Engineer: The target is eL18, a protein of the large ribosomal subunit from Methanothermobacter thermautotrophicus, and the binder is an antibody Fv.

Target sequence: MVRKITKTNPNLIKLIRNLRKKSSQEGAAIWKDVARRLERPTRNRAAVNISKINRHSDEDETVLVPGKVLGSGNLDHRVQVVALSFSQTARDKIERAGGECLTLGKIVEENPAIKNIKIIE

Starting design: VH: QVQLVQSGAEVKKPGASVKVSCKASGYFSTYSRINWVRQAPGQGLEWMGWIALQSGITDYAQKVQGRVTMTADTSTSTAYMDLRSLRSDDTAVYYCARFPFNYLGPEGAVWGQGTTVTVSS VL: DIVMTQTPLSLSVTPGQPASISCKSSQSLLRSNGKNYLYWYLQKPGQPPQLLIYEGSKRFSGVPDRFSGSGSGTDFTLKISRVEAEDVGIYYCMQDFSLPPTFGQGTKVEIK

A model of the two together, with the target as the first chain:
């Protein structure tokens, strides 16, 4: 007998739907790719520390983590980070470096024109 | 369509305090870094500090360190600048501003209308 | 702190004539991404500053094409090909290459 394994988060389901809608409306495949990555089981979603963002980004880049940003490591330059969520430590480090933390939920709600996004996972 | 709307003009005596508000509305108002810039009569622009609205993290110009406190109310998307122990040379127009880096590049660049603070006996 | 030096500090211009403003920074404002973190603002009388030019040379949305920015690294120029009455005010260059952001002294442009 197969046990039903569900972890239902209505906000995440809505976000995934809205990302696919945004991709279709704009003709931009990146949002569909992000939606697909967020459909992965939680244990398979990206979990990226500040140190990895520091190594793989340059000053003033916009990076996207299709998952959670964690607070380990140091950030020595300003960067705009888009993610599903941020630990408090990660948010503090990004903002102290002069950057900003943007959730994917806010991206969908506000629908900004963000260009040159680099995905880090 | 980002707007920054500031509180009204203030007349103060030396030694008093002033608290200027800056309400951000529209696009990404909650995730903005707000800079405070002042301009004494007939003078140039002088940066005073910034606050990250989401976290409340601040950085202050050395000249006003110890006399200024910047705070934020995320529920109303409002930044505050509280300047204490006022002197006559604090007479200025006080602006809040978003600079172009704020994830929108130049499209997020906006200044409040300014708040005149007059310090006189 | 990065020092921003504007010249001249004042211009008196006959309408329809060109104007040119220089801004020099105490260190390069060019990042490895190819962008110059140099911005030009106009502060019209009684108004807050408004953005004219970003990244040293790019015109902000709605800014007339008589305004142009040039230069790279430490030397930048704002040009107005034909000055109009609505162009009067104080022009500032600003850097946002490193904290704290800093401004030039301003260049007052007025009609003769």
């Amino acid at each position: 007998m197969v046990r039903k394994i569900t972890k239902t988060n209505p906000n995440l389901i809505k976000l995934i739907r809205n990302l696919r809608k945004k991709s279709s409306q704009e003709g931009a495949a990146i949002w569909k790719d992000v939606a697909r990555r967020l459909e992965r089981p939680t244990r398979n979603r990206a979990a990226v520390n500040i140190s990895k963002i520091n190594r793989h980004s340059d000053e003033d880049e916009t990076v996207l983590v299709p998952g959670k940003v964690l607070g380990s490591g140091n950030l020595d330059h300003r960067v705009q980070v888009v993610a599903l969520s941020f630990s408090q430590t990660a948010r503090d480090k990004i903002e102290r470096a002069g950057g900003e933390c943007l959730t994917l939920g806010k991206i969908v709600e506000e629908n900004p024109a963000i260009k040159n996004i680099k995905i880090i996972e | 369509q980002v707007q920054l709307v500031q509180s009204g003009a203030e007349v103060k005596k030396p030694g008093a305090s002033v608290k200027v508000s800056c309400k951000a509305s529209g696009y990404f108002s909650t995730y903005s870094r707000i800079n405070w810039v002042r301009q004494a009569p007939g003078q140039g622009l002088e940066w005073m500090g910034w606050i990250a609205l989401q976290s409340g993290i601040t950085d202050y110009a050395q000249k006003v360190q110890g006399r200024v406190t910047m705070t934020a109310d995320t529920s109303t998307s409002t930044a505050y600048m509280d300047l204490r122990s006022l002197r006559s040379d604090d007479t200025a127009v006080y602006y809040c501003a978003r600079f172009p880096f704020n994830y929108l590049g130049p499209e997020g660049a906006v200044w409040g209308q300014g708040t005149t603070v007059t310090v006189s006996s | 702190d990065i020092v921003m030096t504007q010249t001249p500090l004042s211009l008196s211009v006959t309408p329809g004539q060109p104007a040119s403003i220089s801004c020099k920074s105490s260190q390069s404002l060019l990042r490895s991404n190819g962008k110059n973190y140099l911005y030009w603002y106009l502060q019209k009388p009684g108004q807050p500053p408004q953005l004219l030019i970003y990244e040293g040379s790019k015109r902000f949305s709605g800014v007339p094409d008589r305004f142009s920015g040039s230069g790279s690294g430490t030397d930048f120029t704002l040009k107005i090909s034909r000055v109009e009455a609505e162009d009067v005010g104080i022009y500032y260059c600003m850097q946002d290459f490193s904290l704290p952001p800093t401004f030039g002294q301003g260049t007052k442009v007025e009609i003769k």

Where does the antibody sit?

Analyst: It covers the target strands around Gln80 and Leu102, the helices carrying Glu95 and Glu110, and loops bearing Glu59, Asp60 and Arg78. All structures and binding changes here are computed, with no measurement to confirm them. Numbering is sequential along each chain. Binder residues are marked VH or VL, and unmarked ones belong to the target.

Engineer: How does the VH Y103I mutant bind compared with the starting design?

Analyst: It is predicted to bind more tightly. In CDR-H3, VH Tyr103 lies against Gln80 and Leu102. Isoleucine keeps those contacts, while its backbone hydrogen bond moves from Gln80 to Glu100, and VH Arg98 gains a salt bridge to Glu100. A wholly nonpolar side chain probably settles better against these strands. This mutant becomes the working design.

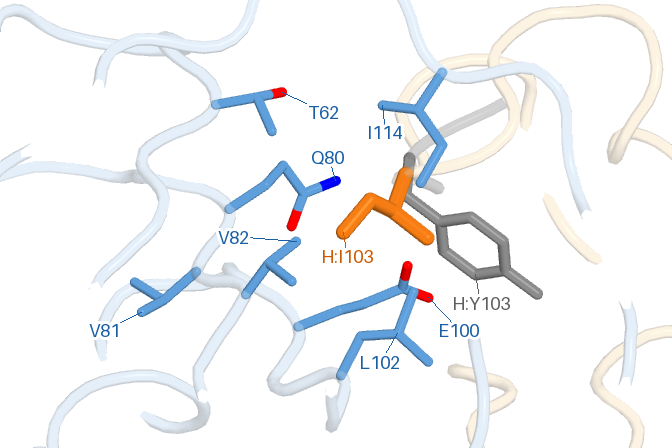
VH Y103I near target Gln80, Glu100 and Leu102, with the old side chain gray, the new one orange and target residues blue. Only one of the repeated predictions is pictured each time, with dashes for its possible hydrogen bonds; the text goes by what most predictions agree on, which may be fewer bonds.

Engineer: True or false: VL R31Y would boost affinity.

Analyst: False; predicted affinity stays level. In CDR-L1, VL Arg31 forms salt bridges with Glu59 and Asp60 but sits near the positive Arg78. Tyrosine gives up attraction and repulsion alike and still touches Glu59. VL Lys35 picks up a salt bridge to Asp60, which may compensate. The swap is not kept.

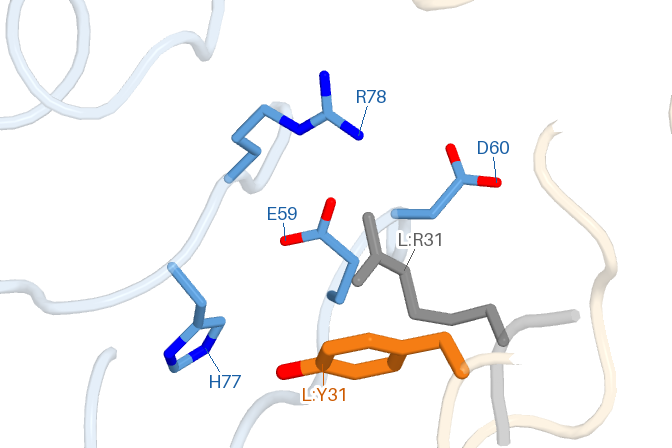
VL R31Y beside target Glu59, Asp60 and Arg78.

Engineer: Might VH W50K bind more poorly?

Analyst: Yes, poorer binding is expected. VH Trp50 in CDR-H2 only grazes Glu95, and lysine finds no lasting partner. Elsewhere, VH Arg33 loses its hydrogen bond to the Gly98 backbone, and VL Asp96 its salt bridge to Arg78. The tryptophan may brace neighbouring loops, and it stays.

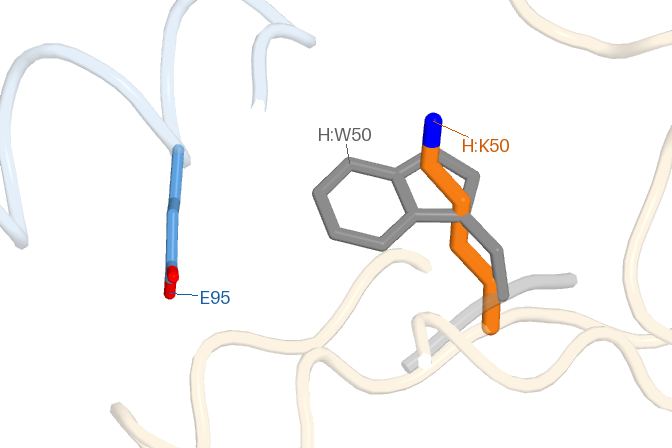
VH W50K with target Glu95.

Engineer: Is VH A52Y a better binder than the working design?

Analyst: Yes, it is modelled as the better binder. VH Ala52 in CDR-H2 reaches only Glu95. Tyrosine spreads across Glu95, Gly99 and Glu100 and hydrogen-bonds to the backbones of Glu95 and Gly99. Glycine leaves the main chain accessible, which plausibly suits a flat ring with a hydroxyl. Although VH Arg33 gives up some contacts there, the swap joins the working design.

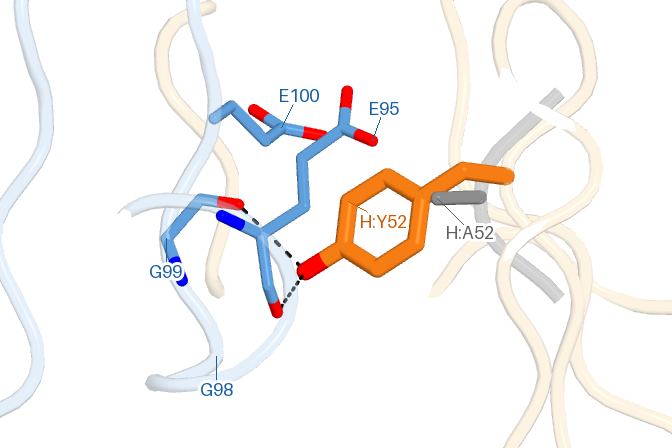
VH A52Y against target Glu95, Gly98, Gly99 and Glu100.

Engineer: Assess whether VH S32A damages binding.

Analyst: It does; predicted binding suffers. Neither serine nor alanine at this CDR-H1 position holds a steady contact with the target, so direct contacts don't explain the result. The hydroxyl might help shape the loop. Serine stays.

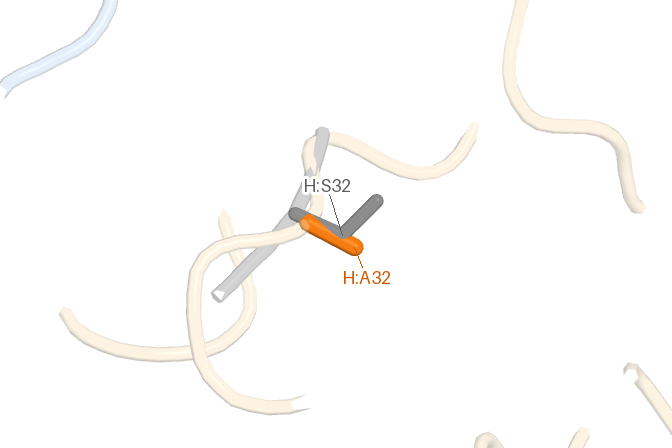
VH S32A, with no target residue close enough to draw.

Engineer: Describe how VH R33K + VL Y37L binds compared with the working design.

Analyst: It is expected to bind about as well. Lysine reproduces the hydrogen bond from VH Arg33 to the Gly98 backbone and remains near Arg78. VL Tyr37 touches and hydrogen-bonds to Asp60, whereas leucine merely brushes Asp60 and Arg78. That bond seems dispensable, though the swaps could offset each other. Neither is kept.

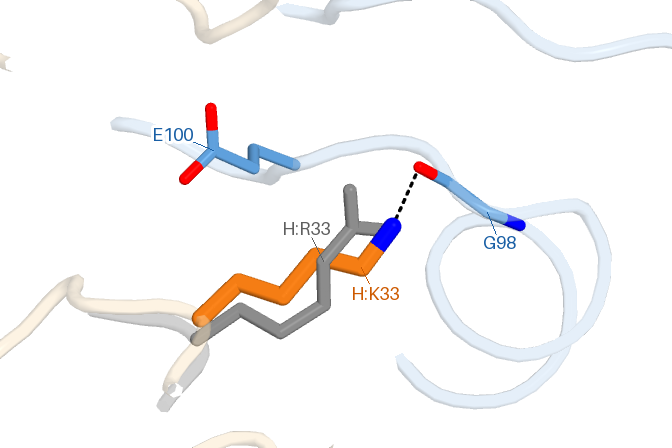
VH R33K near target Gly98 and Glu100.

Engineer: True or false: VH Y27N + VL Y37E would raise affinity.

Analyst: True, computed affinity goes up. In CDR-H1, VH Tyr27 rests on Glu110 and Pro112; asparagine lets go of the proline and hydrogen-bonds to Glu110. VL Glu37 trades the tyrosine's hydrogen bond to Asp60 for a salt bridge with Arg78, despite lying near the negative Asp60. This mutant alone cannot divide the credit, and both swaps enter the working design.

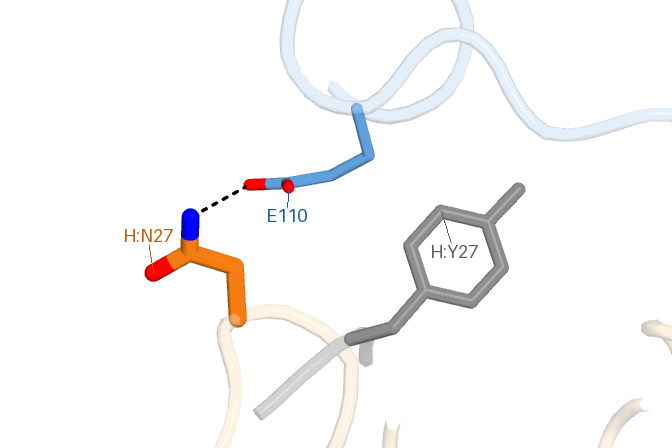
VH Y27N at target Glu110, with the old binder laid onto the new pose.

Engineer: Might VH N27K+F101N be expected to bind more poorly?

Analyst: Yes, far poorer binding is expected. VH Lys27 replaces the hydrogen bond to Glu110 with salt bridges to Glu109 and Glu110, but approaches the positive Lys106. In CDR-H3, VH Phe101 covers Asp60, Arg78 and Gln80, while asparagine only skims Glu100 and Leu102. The pose also shifts. Losing the ring is a plausible cause, though either swap could contribute. Both are dropped.

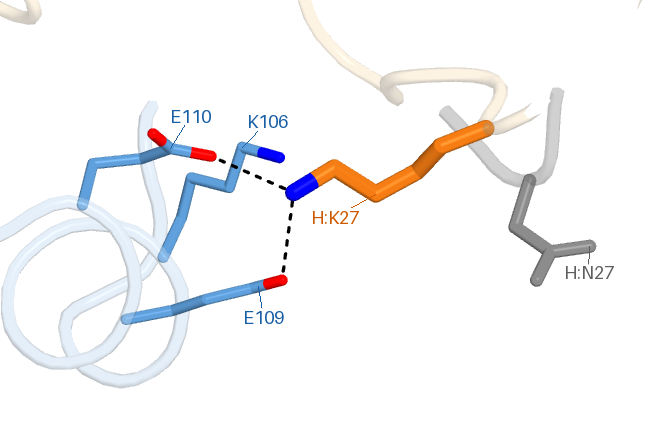
VH N27K near target Lys106, Glu109 and Glu110, with the old binder laid onto the new pose.

Engineer: Does VH F101K on its own make a better binder?

Analyst: No, a much poorer one is predicted. Lysine still touches Asp60 and Arg78 and adds a salt bridge to Asp60, but it loses Gln80 and puts positive charge beside Arg78. The backbone bond from VH Asn102 to Gln80 goes too. With opposite target charges so close together, a broad neutral ring seems the better fit, and it stays.

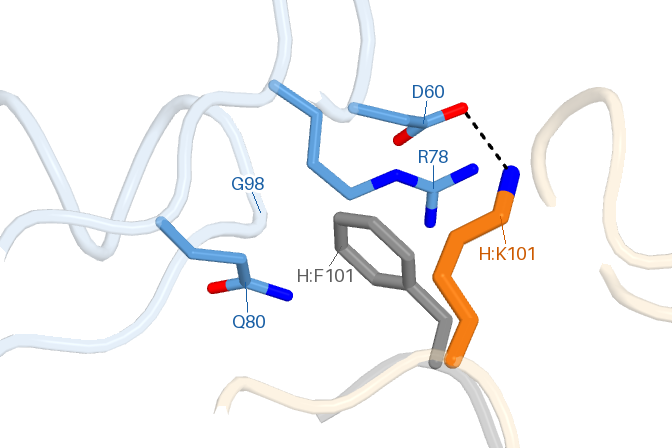
VH F101K among target Asp60, Arg78 and Gln80.

Engineer: Assess whether VH S32E+F101E harms binding.

Analyst: It does; modelled binding weakens. VH Ser32 hardly reaches Glu100, while glutamate touches it and pairs with Arg91, close to the negative Glu95. VH Glu101 stays against Asp60 and Arg78 and hydrogen-bonds to Gln80, but it shares the charge of Asp60. Repulsion at either site may outweigh the new bonds. Neither swap is kept.

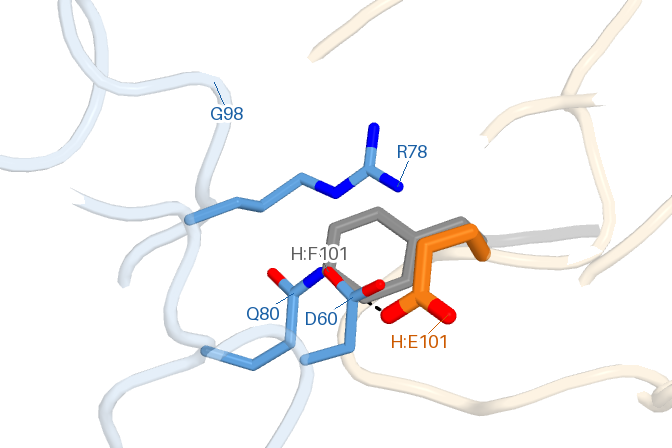
VH F101E among target Asp60, Arg78 and Gln80.

Engineer: How does VL R31Y compare when made in the present working design?

Analyst: Here it is predicted to bind more weakly. Tyrosine remains against Glu59 and Asp60 but cannot form the arginine's salt bridges. The same swap is neutral in the earlier background, so context matters. One possibility is that VL Glu37, now near Asp60, makes a positive neighbour more valuable. Arginine stays.

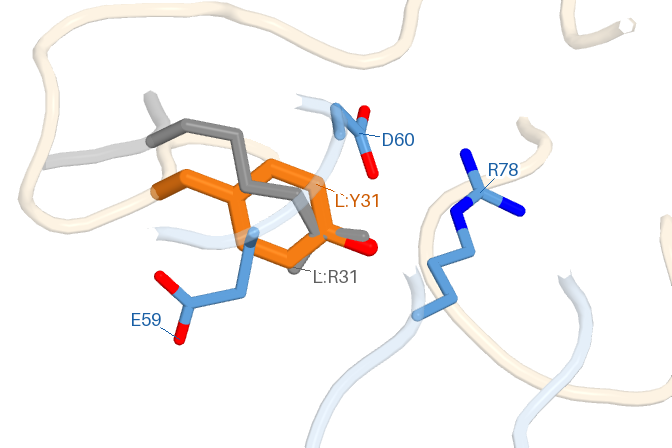
VL R31Y with target Glu59, Asp60 and Arg78.

Engineer: True or false: VH Y52A+I103Y would improve affinity.

Analyst: False; predicted affinity falls sharply. Alanine keeps only the Glu95 contact, losing the ring's coverage and its bonds to the target backbone. VH Tyr103 reaches toward Glu110 and Pro112 and abandons the isoleucine's contacts with Val81 and Val82. This undoes two swaps that are each favorable alone, so the working design stands.

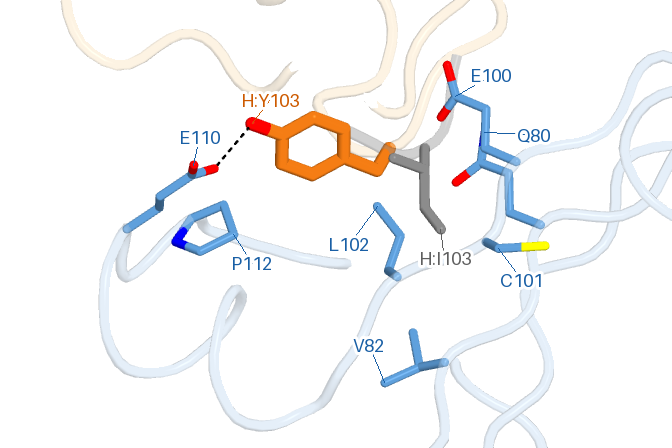
VH I103Y near target Val82, Leu102, Glu110 and Pro112.

Engineer: Might VL E37H weaken binding?

Analyst: No; binding is expected to be similar. Histidine loses the salt bridge to Arg78, but removes the like charge beside Asp60 and hydrogen-bonds to it. These changes may balance, and the position looks tolerant. Glutamate stays.

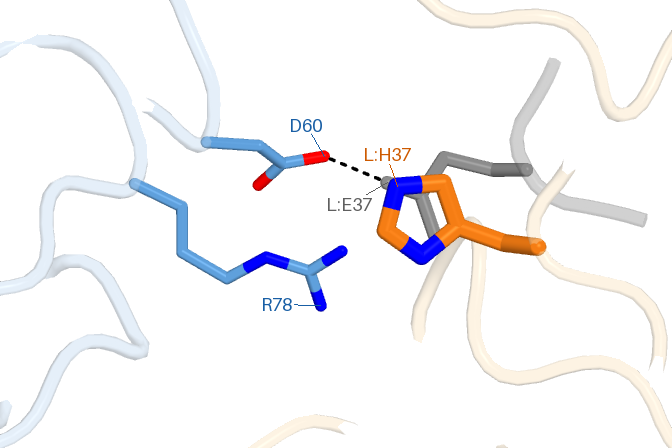
VL E37H beside target Asp60 and Arg78.

Engineer: Is VH N102G+I103D a better binder than the working design?

Analyst: No, it is computed to be far poorer. Glycine loses the backbone bond that VH Asn102 makes to Gln80. VH Asp103 leaves the isoleucine's patch of Val81, Val82 and Leu102 for Thr62 and Lys115. A carboxylate is costly to bury on nonpolar surface, and glycine may loosen the loop, but their effects cannot be separated here. Both are dropped.

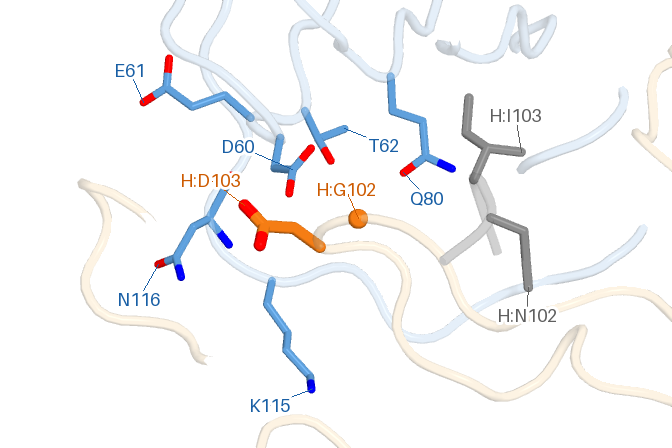
VH N102G+I103D near target Thr62, Gln80 and Lys115, with the old binder laid onto the new pose.

Engineer: Assess whether VH F28W damages binding.

Analyst: It doesn't; predicted binding is stable. VH Phe28 in CDR-H1 leans on Glu110 and Pro112. Tryptophan loses the proline contact but stays on Glu110, adding a hydrogen bond from its own backbone. The larger ring appears to bring no net benefit, so phenylalanine remains.

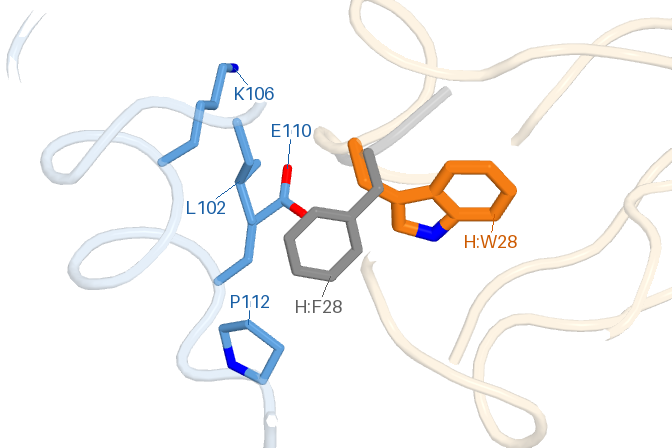
VH F28W near target Lys106, Glu110 and Pro112.

Engineer: Describe how VH N27Y binds relative to the working design.

Analyst: It is modelled as binding more weakly. Tyrosine regains Pro112 and bonds to the backbones of Glu110 and Asn111, in place of the asparagine's bond to the Glu110 side chain. VH Ile103 also slips off Val82 and Glu100. Because VL Glu37 is unchanged, this isolates a benefit of VH Asn27, perhaps through better seating of CDR-H3. Asparagine stays.

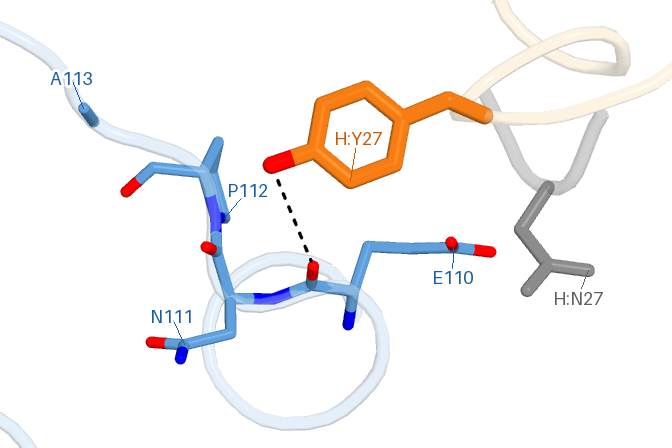
VH N27Y near target Glu110, Asn111 and Pro112, with the old binder laid onto the new pose.

Engineer: True or false: VH Y52S+I103H would boost affinity.

Analyst: False; computed affinity goes down. Serine hydrogen-bonds to Glu95 but cannot cover Gly99 and Glu100 as tyrosine does. Histidine bonds to Glu100 and Glu110 while leaving Gln80, Val81 and Val82, and the antibody shifts on the target. The new polar bonds apparently fail to repay the lost packing. Neither swap is kept.

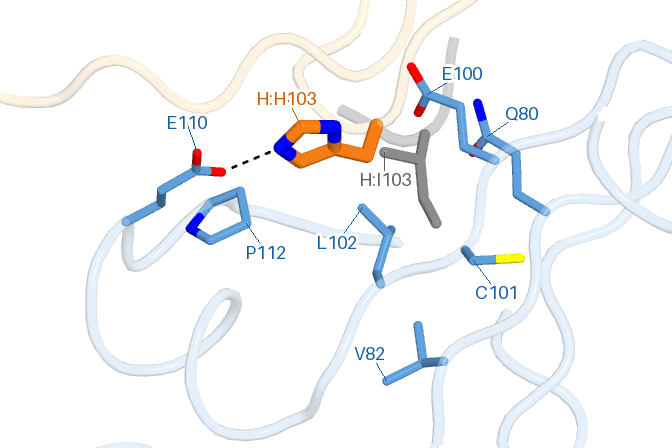
VH I103H near target Val82, Glu100, Leu102 and Glu110.

Engineer: Might VH N102H bind more poorly?

Analyst: Yes, poorer binding is expected. Histidine retains the asparagine's backbone bond to Gln80 and adds a hydrogen bond to Glu100. However, Glu100 loses its salt bridge with VH Arg98 and its bond to the VH Arg33 backbone. The histidine may be competing for a residue that is already well paired, so asparagine remains.

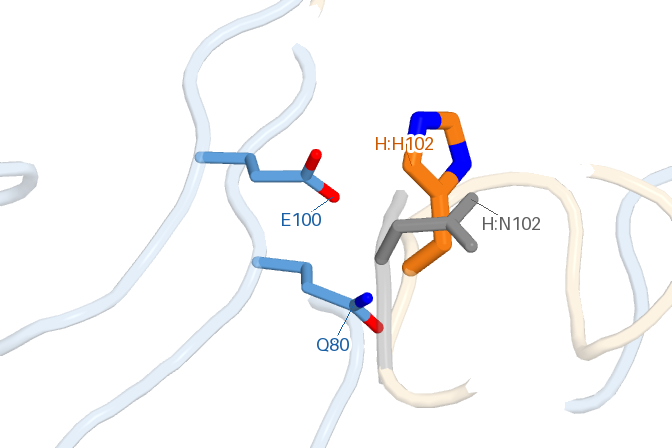
VH N102H with target Gln80 and Glu100.

Engineer: Does VH I103F make a better binder?

Analyst: No, the two are predicted to be on par. Phenylalanine covers the same strand surface as isoleucine, adds Cys101 and keeps the backbone bond to Glu100. A ring evidently fits, which suggests that tyrosine's drawback here is its hydroxyl more than its bulk. Isoleucine stays.

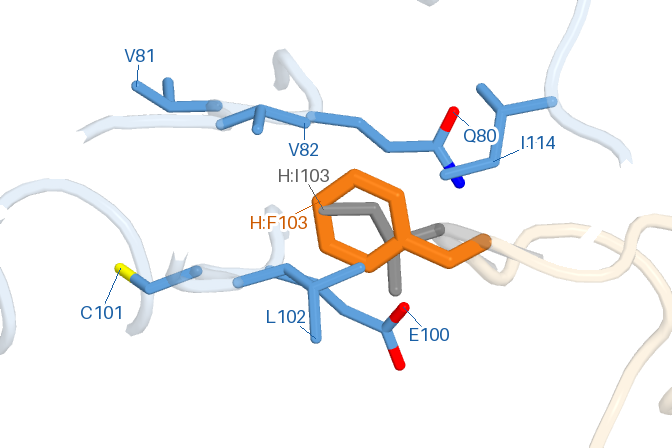
VH I103F against target Val81, Val82, Cys101 and Leu102.

Engineer: Which design ranks best overall?

Analyst: The one carrying VH Y27N+A52Y+Y103I and VL Y37E. It is predicted to bind far better than the starting design, and its interface is modelled with confidence.

Final design: VH: QVQLVQSGAEVKKPGASVKVSCKASGNFSTYSRINWVRQAPGQGLEWMGWIYLQSGITDYAQKVQGRVTMTADTSTSTAYMDLRSLRSDDTAVYYCARFPFNILGPEGAVWGQGTTVTVSS VL: DIVMTQTPLSLSVTPGQPASISCKSSQSLLRSNGKNELYWYLQKPGQPPQLLIYEGSKRFSGVPDRFSGSGSGTDFTLKISRVEAEDVGIYYCMQDFSLPPTFGQGTKVEIK

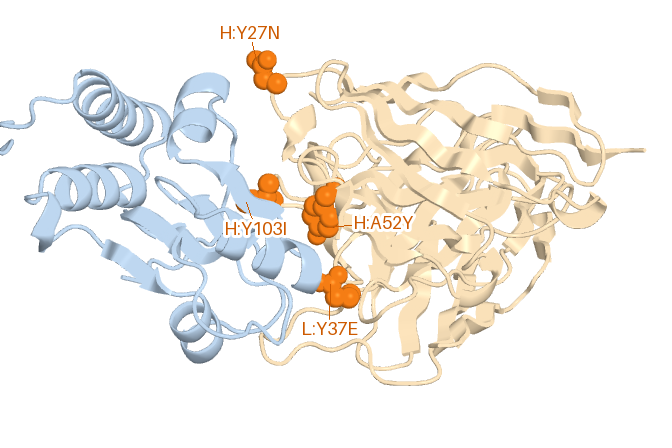
The whole final complex, with the target pale blue, the binder pale orange and side chains that differ from the start as orange spheres.

Engineer: What does this target want from a binder?

Analyst: The predictions favor a nonpolar centre in CDR-H3: isoleucine or phenylalanine at VH 103 against Val81, Val82 and Leu102, and VH Phe101 across Asp60, Arg78 and Gln80. Around that, they favor VH Tyr52 on the backbone near Gly99, the small amide of VH Asn27 at Glu110 and, in the final background, the positive VL Arg31 at Glu59 and Asp60. VL 37 accepts glutamate or histidine, and VH 28 phenylalanine or tryptophan.

They disfavor charge at VH 101, and mutants with polar side chains at VH 103 rank lower, though several of these also carry another swap. They also argue against crowding Glu100 with histidine at VH 102, and for retaining VH Trp50 and VH Ser32 despite their modest contact. An added hydrogen bond or salt bridge is generally not expected to help here when it costs the central packing or displaces an existing partner.